Client: The target is a thioesterase domain-containing protein from Planctomycetota, possibly just one domain of it.

Target sequence: MLDATRREAILQRSRTAPCVTALGLEFLEFDDGFCRLSARHDPRFDGVLPGFHGGMLANVADCVAWFAIATLNGPDETLVTSDLSVRYLAPCMTDVVANARVIKLGKTLCPVAIEMFDLSGKLVAVAQVTYFRVSD

Starting binder: SGISDEELARRFRAIARRHGVVSERALEILYAAFLPSGEAILAEVAEEAEDDGESFDERVRRRFLRRMRRMMPGWEDDLEELRRLYRAYRA

Predicted structure:
Amino acid sequence: MLDATRREAILQRSRTAPCVTALGLEFLEFDDGFCRLSARHDPRFDGVLPGFHGGMLANVADCVAWFAIATLNGPDETLVTSDLSVRYLAPCMTDVVANARVIKLGKTLCPVAIEMFDLSGKLVAVAQVTYFRVSD
Amino acid sequence: SGISDEELARRFRAIARRHGVVSERALEILYAAFLPSGEAILAEVAEEAEDDGESFDERVRRRFLRRMRRMMPGWEDDLEELRRLYRAYRA
């Protein structure tokens, strides 16, 4: 279970993050190097076919990865996305639950693994996001 | 025999709170995924060909534990309790 002071600091930072509102993020659980959240399926951003657009799932993966890293370093370190890969495994017709786990908090690079599930518990995508830690 | 909707929700929430779920809203979201996950598993097992090595109940149990372990990492010690609660609710 994540330290309560660290958890509250992350939640406070999230209140001013535009991505939280834009993606309808709801934080569910934190632990050291881990974040679970849900994201709203907004049909306005669907692709040609019905369902949670793959690009929006990639956006969710990028966001949850940041919050997973913040459990280890706090919410104030400057991080930028270096790369993102996603494998889409099944159509997602609901909101999504995303679990992000930091693979390694490196000196410069911080890779994070993400799994995303629809609300029936079906694995709909897996992702890896690497953040670059920007030193002052 | 079975348990009520209210009892299932109450016991689910008690388990979830042991895991540091961050808010009442988070509990609502997790619970709202729990029931459809059980229903999806039942439907999937029902569509499979029979297997001489496992009963329907054994296949449901195995699928439930596998899916919930992946969706709910960190909850491993509670998954059998969750499975039994869902089964009692569906009884």

Consultant: Every structure and outcome here is a model's prediction, not an experimental measurement.

Client: The first trial is P36Y in the binder. Does it or the starting design bind more strongly?

Consultant: The starting design is predicted to be far stronger and remains the incumbent. P36, in the binder's second helix, only grazes the target's L119 and S120. The tyrosine variant has no reliable placement on the target, so contacts cannot explain the loss.

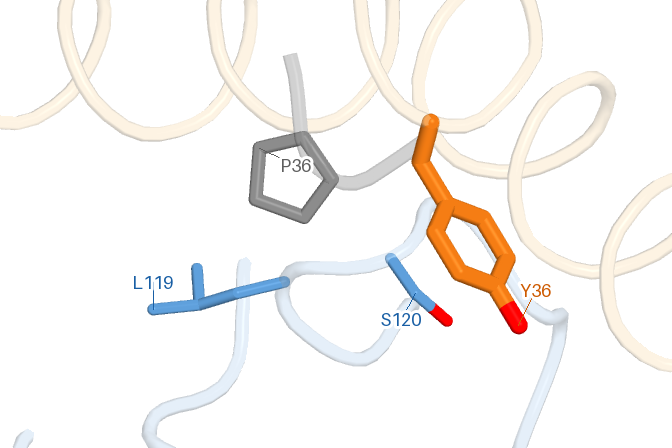
P36Y near target L119 and S120, with the old side chain gray, the new one orange and target residues blue. Each close-up shows one of several predicted models, with close polar atoms joined by dashes; the text goes by what most predictions agree on, which may be fewer bonds.

Client: Is there any binding penalty from S37G with A40D?

Consultant: Yes, a large predicted penalty, with no dependable binding arrangement. Binder S37 hydrogen-bonds to the backbone of the target's S120 and G121, while A40 brushes S120. Glycine removes the hydroxyl and aspartate adds charge beside that loop, so either could be responsible.

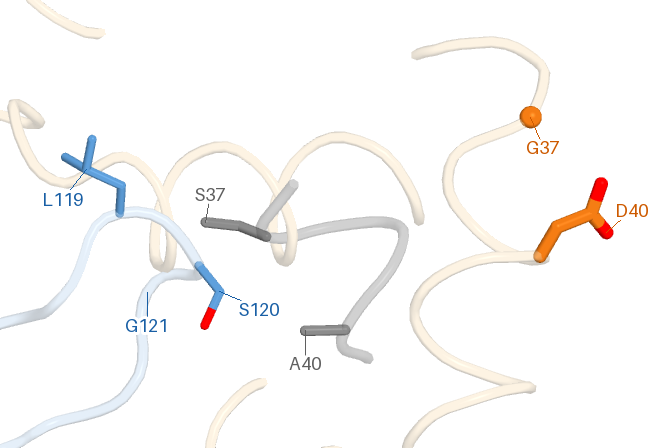
S37G and A40D beside target L119, S120 and G121.

Client: Is V22A an upgrade or a downgrade?

Consultant: A steep downgrade in predicted binding, and the placement becomes uncertain. V22, in a binder loop, nestles against the target's R7, F27, L28 and F30, and forms a backbone hydrogen bond with L28. Alanine is probably too small to fill this largely hydrophobic site.

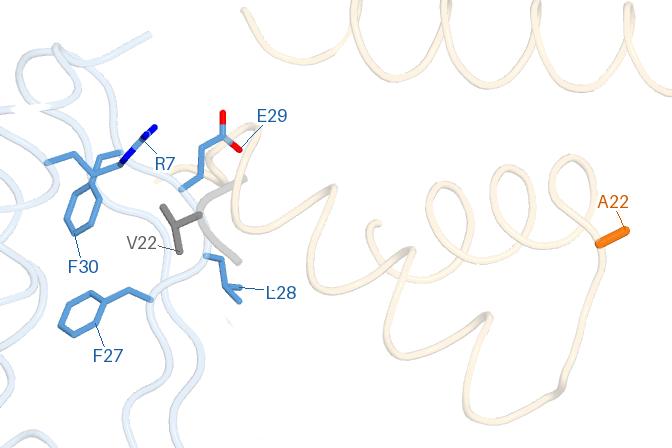
V22A among target R7, F27, L28, E29 and F30.

Client: With S37T and L42E, would the binder hold on more firmly?

Consultant: Yes, more firmly in the prediction, and this becomes the incumbent. Like serine, T37 rests against the target's S120 and hydrogen-bonds to the backbone of S120 and G121. Position 42, in the same helix, has no lasting target contact before or after. The contacts therefore don't explain the gain or show which mutation supplies it.

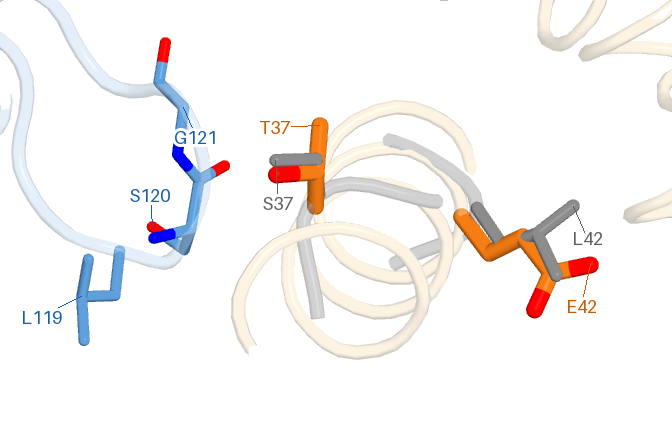
S37T and L42E, shown with target L119, S120 and G121.

Client: If we swap in R25I and R67H, does the hold change?

Consultant: Yes, the predicted hold is far weaker, with no clear binding position. Binder R25, in the second helix, forms a salt bridge with target E26, which isoleucine cannot do. R67, in the third helix, reaches target G121, which the shorter histidine may miss. The two effects can't be separated.

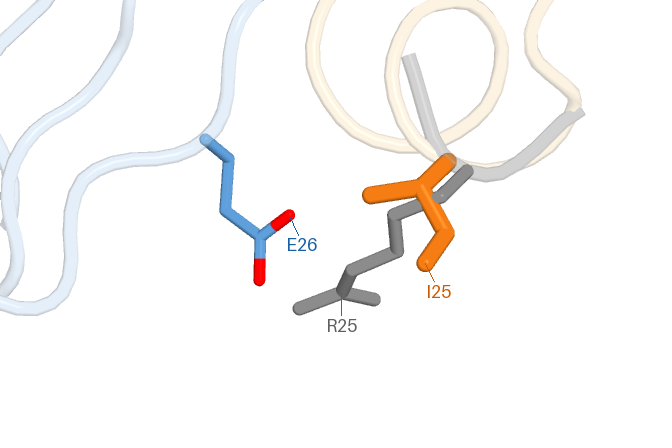
R25I beside target E26.

Client: Do A26I and P73E bring stronger binding than the incumbent's?

Consultant: No, predicted binding weakens sharply, and no arrangement is convincing. Binder A26 lies against target L28, where isoleucine may be too bulky. P73, in the loop after the third helix, sits on target F34, and its backbone hydrogen-bonds to target R36. Glutamate would put charge by that aromatic ring and could loosen the loop. Either might do the damage.

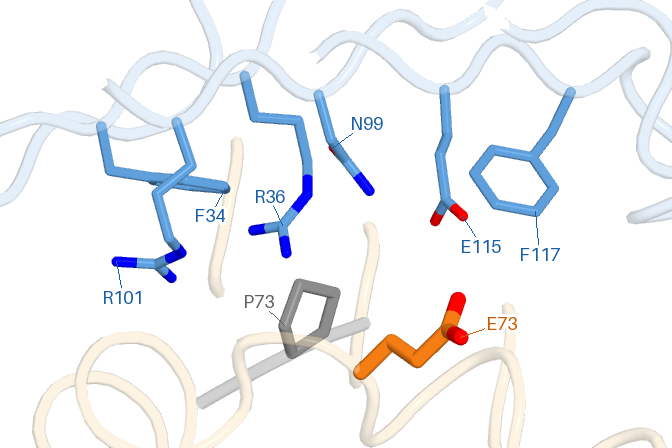
P73E near target F34, R36 and N99.

Client: How does I29Y with A33Y rank against the incumbent?

Consultant: The incumbent is predicted to bind far more strongly. In the second helix, I29 covers target E26 and L28, while Y29 touches L28 and S38 and hydrogen-bonds to D95. Y33 keeps alanine's contact with target L119 and adds V97. Binder R25 gains packing against target E26, but T37 loses its bond to target G121. The two rings may nudge the helix out of its best fit.

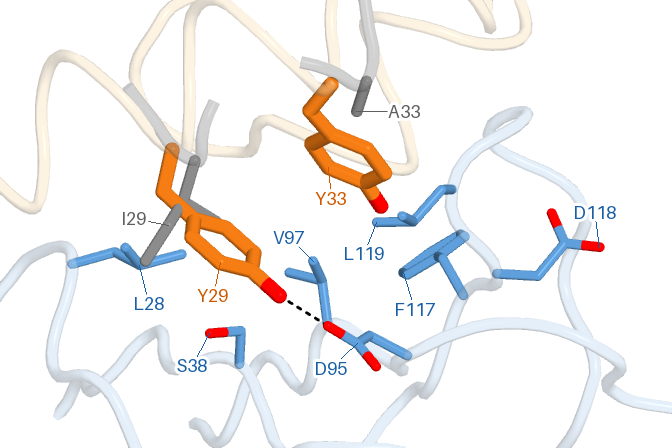
I29Y and A33Y with target L28, S38, D95, V97 and L119.

Client: Does T37S cost any binding?

Consultant: Yes, the predicted cost is large, although serine makes the same contacts with the target's S120 and G121. This variant is the starting design plus L42E alone, so threonine appears necessary for the earlier gain. Its extra methyl may steady the hydroxyl or improve the fit, but the contacts don't reveal that.

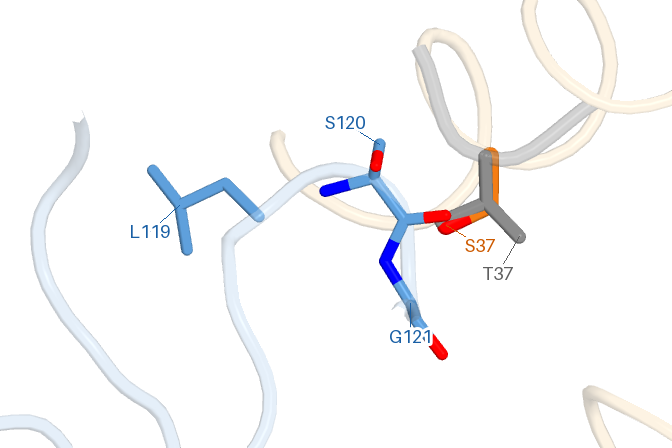
T37S beside target L119, S120 and G121.

Client: Would V22T be a step up or down?

Consultant: A long step down in the prediction, with no trustworthy placement. Threonine has nearly valine's shape but puts a hydroxyl in place of a methyl, in the site formed by target R7, F27, L28 and F30. Taken with V22A, this suggests the site needs both bulk and nonpolar character.

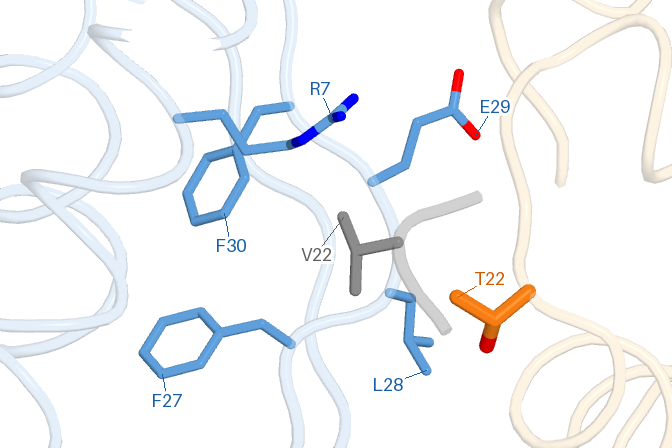
V22T among target R7, F27, L28, E29 and F30.

Client: Would W75R give a firmer grip?

Consultant: No, the predicted grip is much looser, and the binder finds no definite position. W75, in the loop after the third helix, hydrogen-bonds to target E29. Arginine could in principle pair with that glutamate, but it lacks the broad ring that may support the loop, and it might be repelled by target R36.

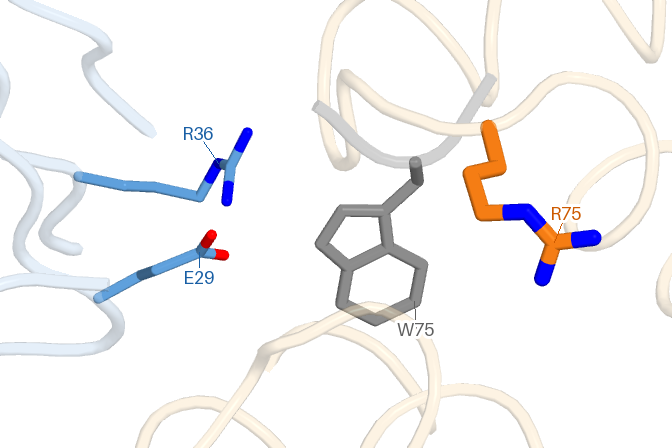
W75R near target E29 and R36.

Client: Does the binder hold on any differently with I29L?

Consultant: Yes, it is predicted to lose much of its hold. Leucine touches target E26 and L28 just as isoleucine does. Elsewhere, binder A40 gains contact with target S120 and A33 loses target L119. These small shifts hardly explain so large a drop, though isoleucine's particular branching may matter.

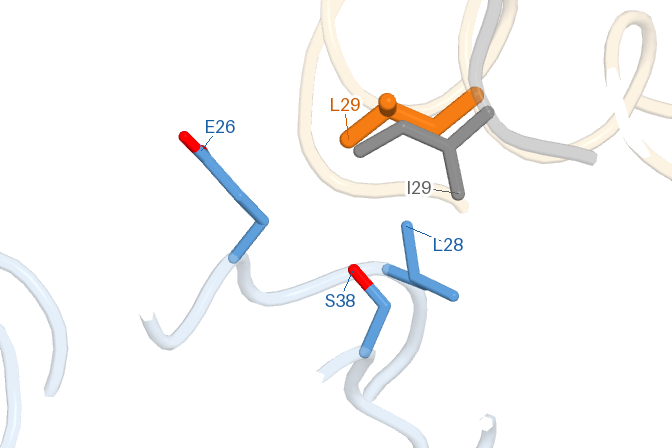
I29L with target E26, L28 and S38.

Client: Does I29M with A40I strengthen binding?

Consultant: No, predicted binding falls greatly and the placement is unresolved. Flexible methionine may not reproduce isoleucine's fit on target E26 and L28, while I40 may crowd target S120, which alanine only skims. Neither can be singled out, although every variant tried at binder position 29 fares poorly.

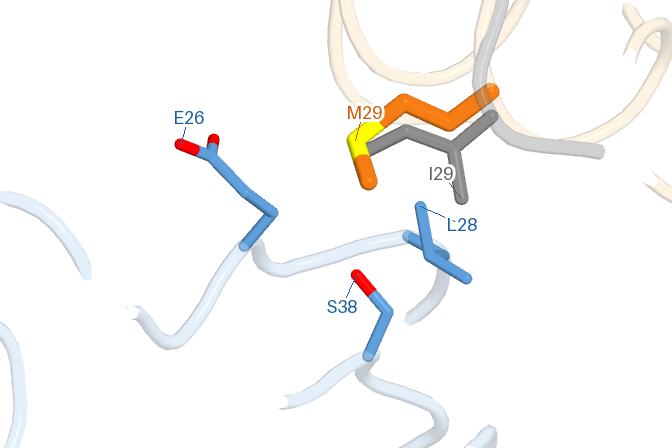
I29M with target E26, L28 and S38.

Client: Which binds more strongly, the incumbent or V21Y with T37K?

Consultant: The incumbent, by a wide predicted margin. Loop residue V21 hardly reaches target L28, whereas Y21 lies against target R7 and L11. Meanwhile, binder V22 loses its R7 and F27 contacts and its backbone bond to L28. K37 touches target S120 and G121 without threonine's hydrogen bonds. Binder R25 gains packing on target E26, but disturbance at both ends of the helix probably outweighs the additions.

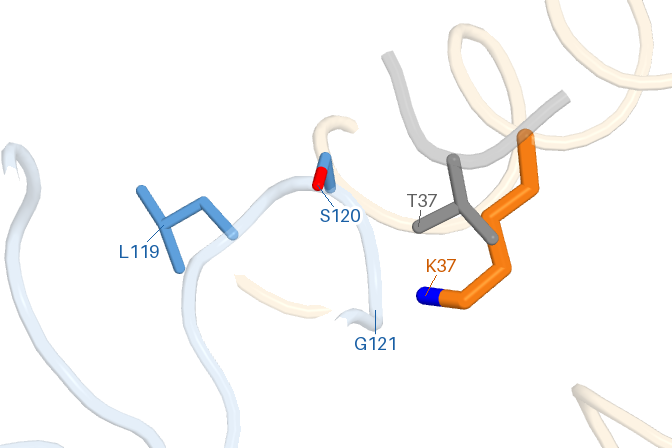
T37K beside target L119, S120 and G121.

Client: Is there a penalty for R70E?

Consultant: Yes, a clear predicted penalty, though milder than the earlier ones. R70, in the third helix, forms a salt bridge with target E115 and lies against F117. Glutamate keeps only the F117 contact, and binder A33 loses target L119. Repulsion between the two glutamates is a likely cause.

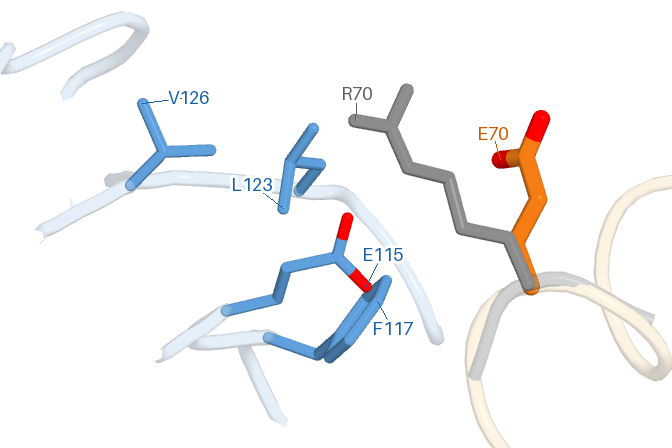
R70E near target E115, F117 and L123.

Client: Is V21L with A26N an upgrade or a downgrade?

Consultant: A major predicted downgrade, without a credible binding arrangement. Binder V21 grazes target L28, and A26 sits directly against it. Asparagine brings a larger, polar group to that hydrophobic contact, while leucine might disturb the loop carrying V22. The blame can't be apportioned.

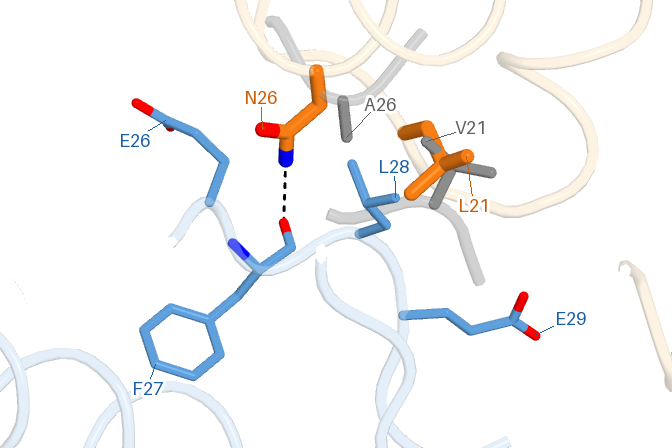
V21L and A26N with target E26, F27, L28 and E29.

Client: With P36Y, this time on the incumbent carrying T37 and E42, would the binder hold more firmly?

Consultant: Yes, the predicted hold is firmer, and this becomes the incumbent. Where proline only grazes target L119 and S120, tyrosine lies against both and reaches T94. Binder T37 shifts its hydrogen bonding from the backbone of target S120 and G121 to that of L119. A40 settles against target S120 and E44 forms a salt bridge with target K122, while A33 loses L119.

The ring probably helps by covering more surface. Since the same mutation fares badly in the starting design, its benefit seems to depend on T37, E42 or both.

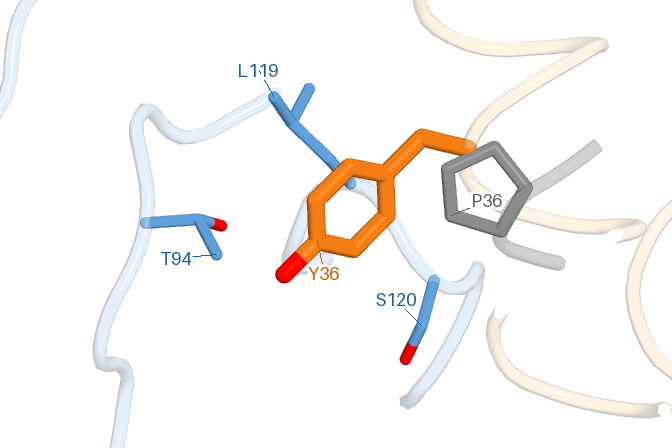
P36Y with target T94, L119 and S120.

Client: If we swap in R70M, is the hold any different?

Consultant: Not really; it is predicted to be about the same, so R70 stays. Methionine gives up the salt bridge with target E115, keeps F117 and adds L123. Binder M71 also gains contact with target V97, and P73 with target N99. Extra packing may offset the lost bridge, which supports reading R70E as a problem of negative charge.

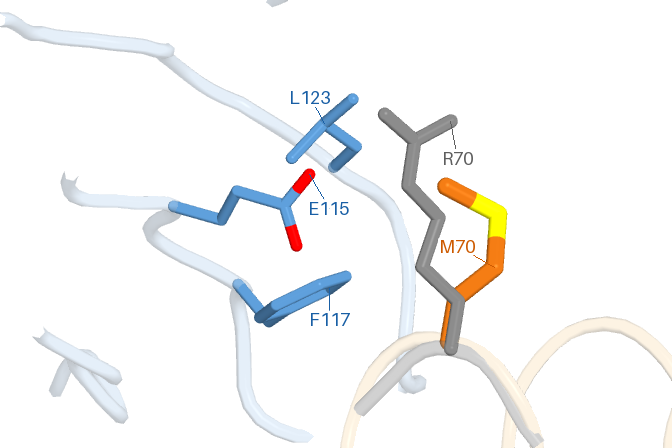
R70M near target E115, F117 and L123.

Client: Does Y36F bring stronger binding than the incumbent's?

Consultant: No, predicted binding matches it, and Y36 stays. Phenylalanine touches the same target residues, T94, L119 and S120, suggesting that the ring does the work and the hydroxyl adds little.

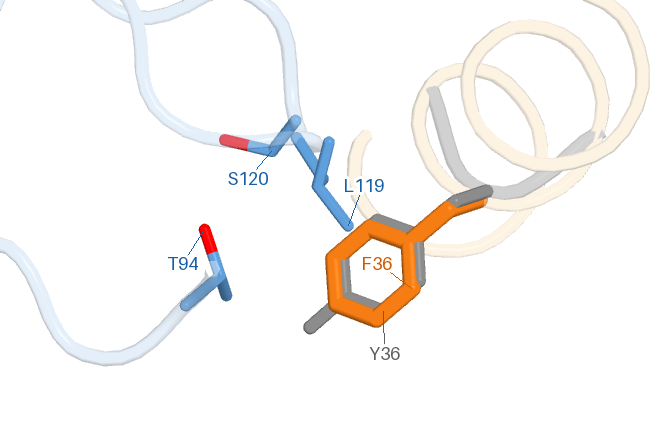
Y36F with target T94, L119 and S120.

Client: Which design comes out best overall?

Consultant: The one carrying P36Y, S37T and L42E. It is predicted to bind far better than the start, and its interface is modelled with confidence.

Final binder: SGISDEELARRFRAIARRHGVVSERALEILYAAFLYTGEAIEAEVAEEAEDDGESFDERVRRRFLRRMRRMMPGWEDDLEELRRLYRAYRA

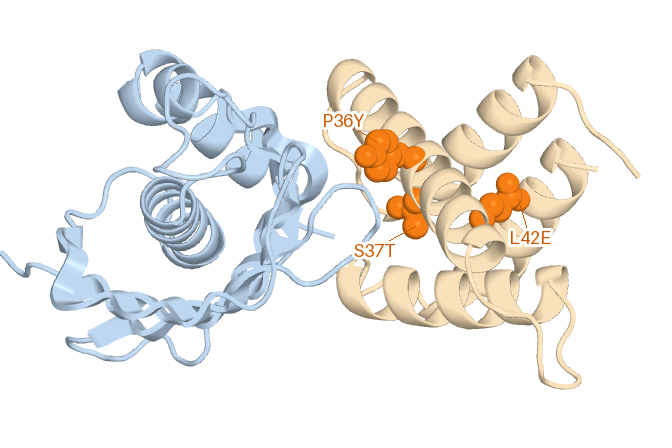
The final complex, with the target pale blue, the binder pale orange and side chains that differ from the start as orange spheres.

Client: What does this target want from a binder?

Consultant: The predictions favor a close nonpolar fit around target L28: valine at binder position 22 and isoleucine at 29, with A26 and L30 alongside and R25 pairing with target E26. At the target's L119 to K122 loop, they favor threonine at 37 and, in the design carrying T37 and E42, an aromatic ring at 36, with E44 reaching K122.

Over target F117, binder position 70 accepts arginine or methionine. W75 is best kept for target E29. R67 and P73 also contribute contacts, though like R25 and A26 they are only ever changed in pairs, and M71 and M72 make contacts that go untested.

The predictions argue against a smaller or polar residue at 22, even a conservative swap at 29, a return to serine at 37, and negative charge at 70. Added bulk that gains contacts while disturbing V22 or T37's hydrogen bonding also looks like a poor trade.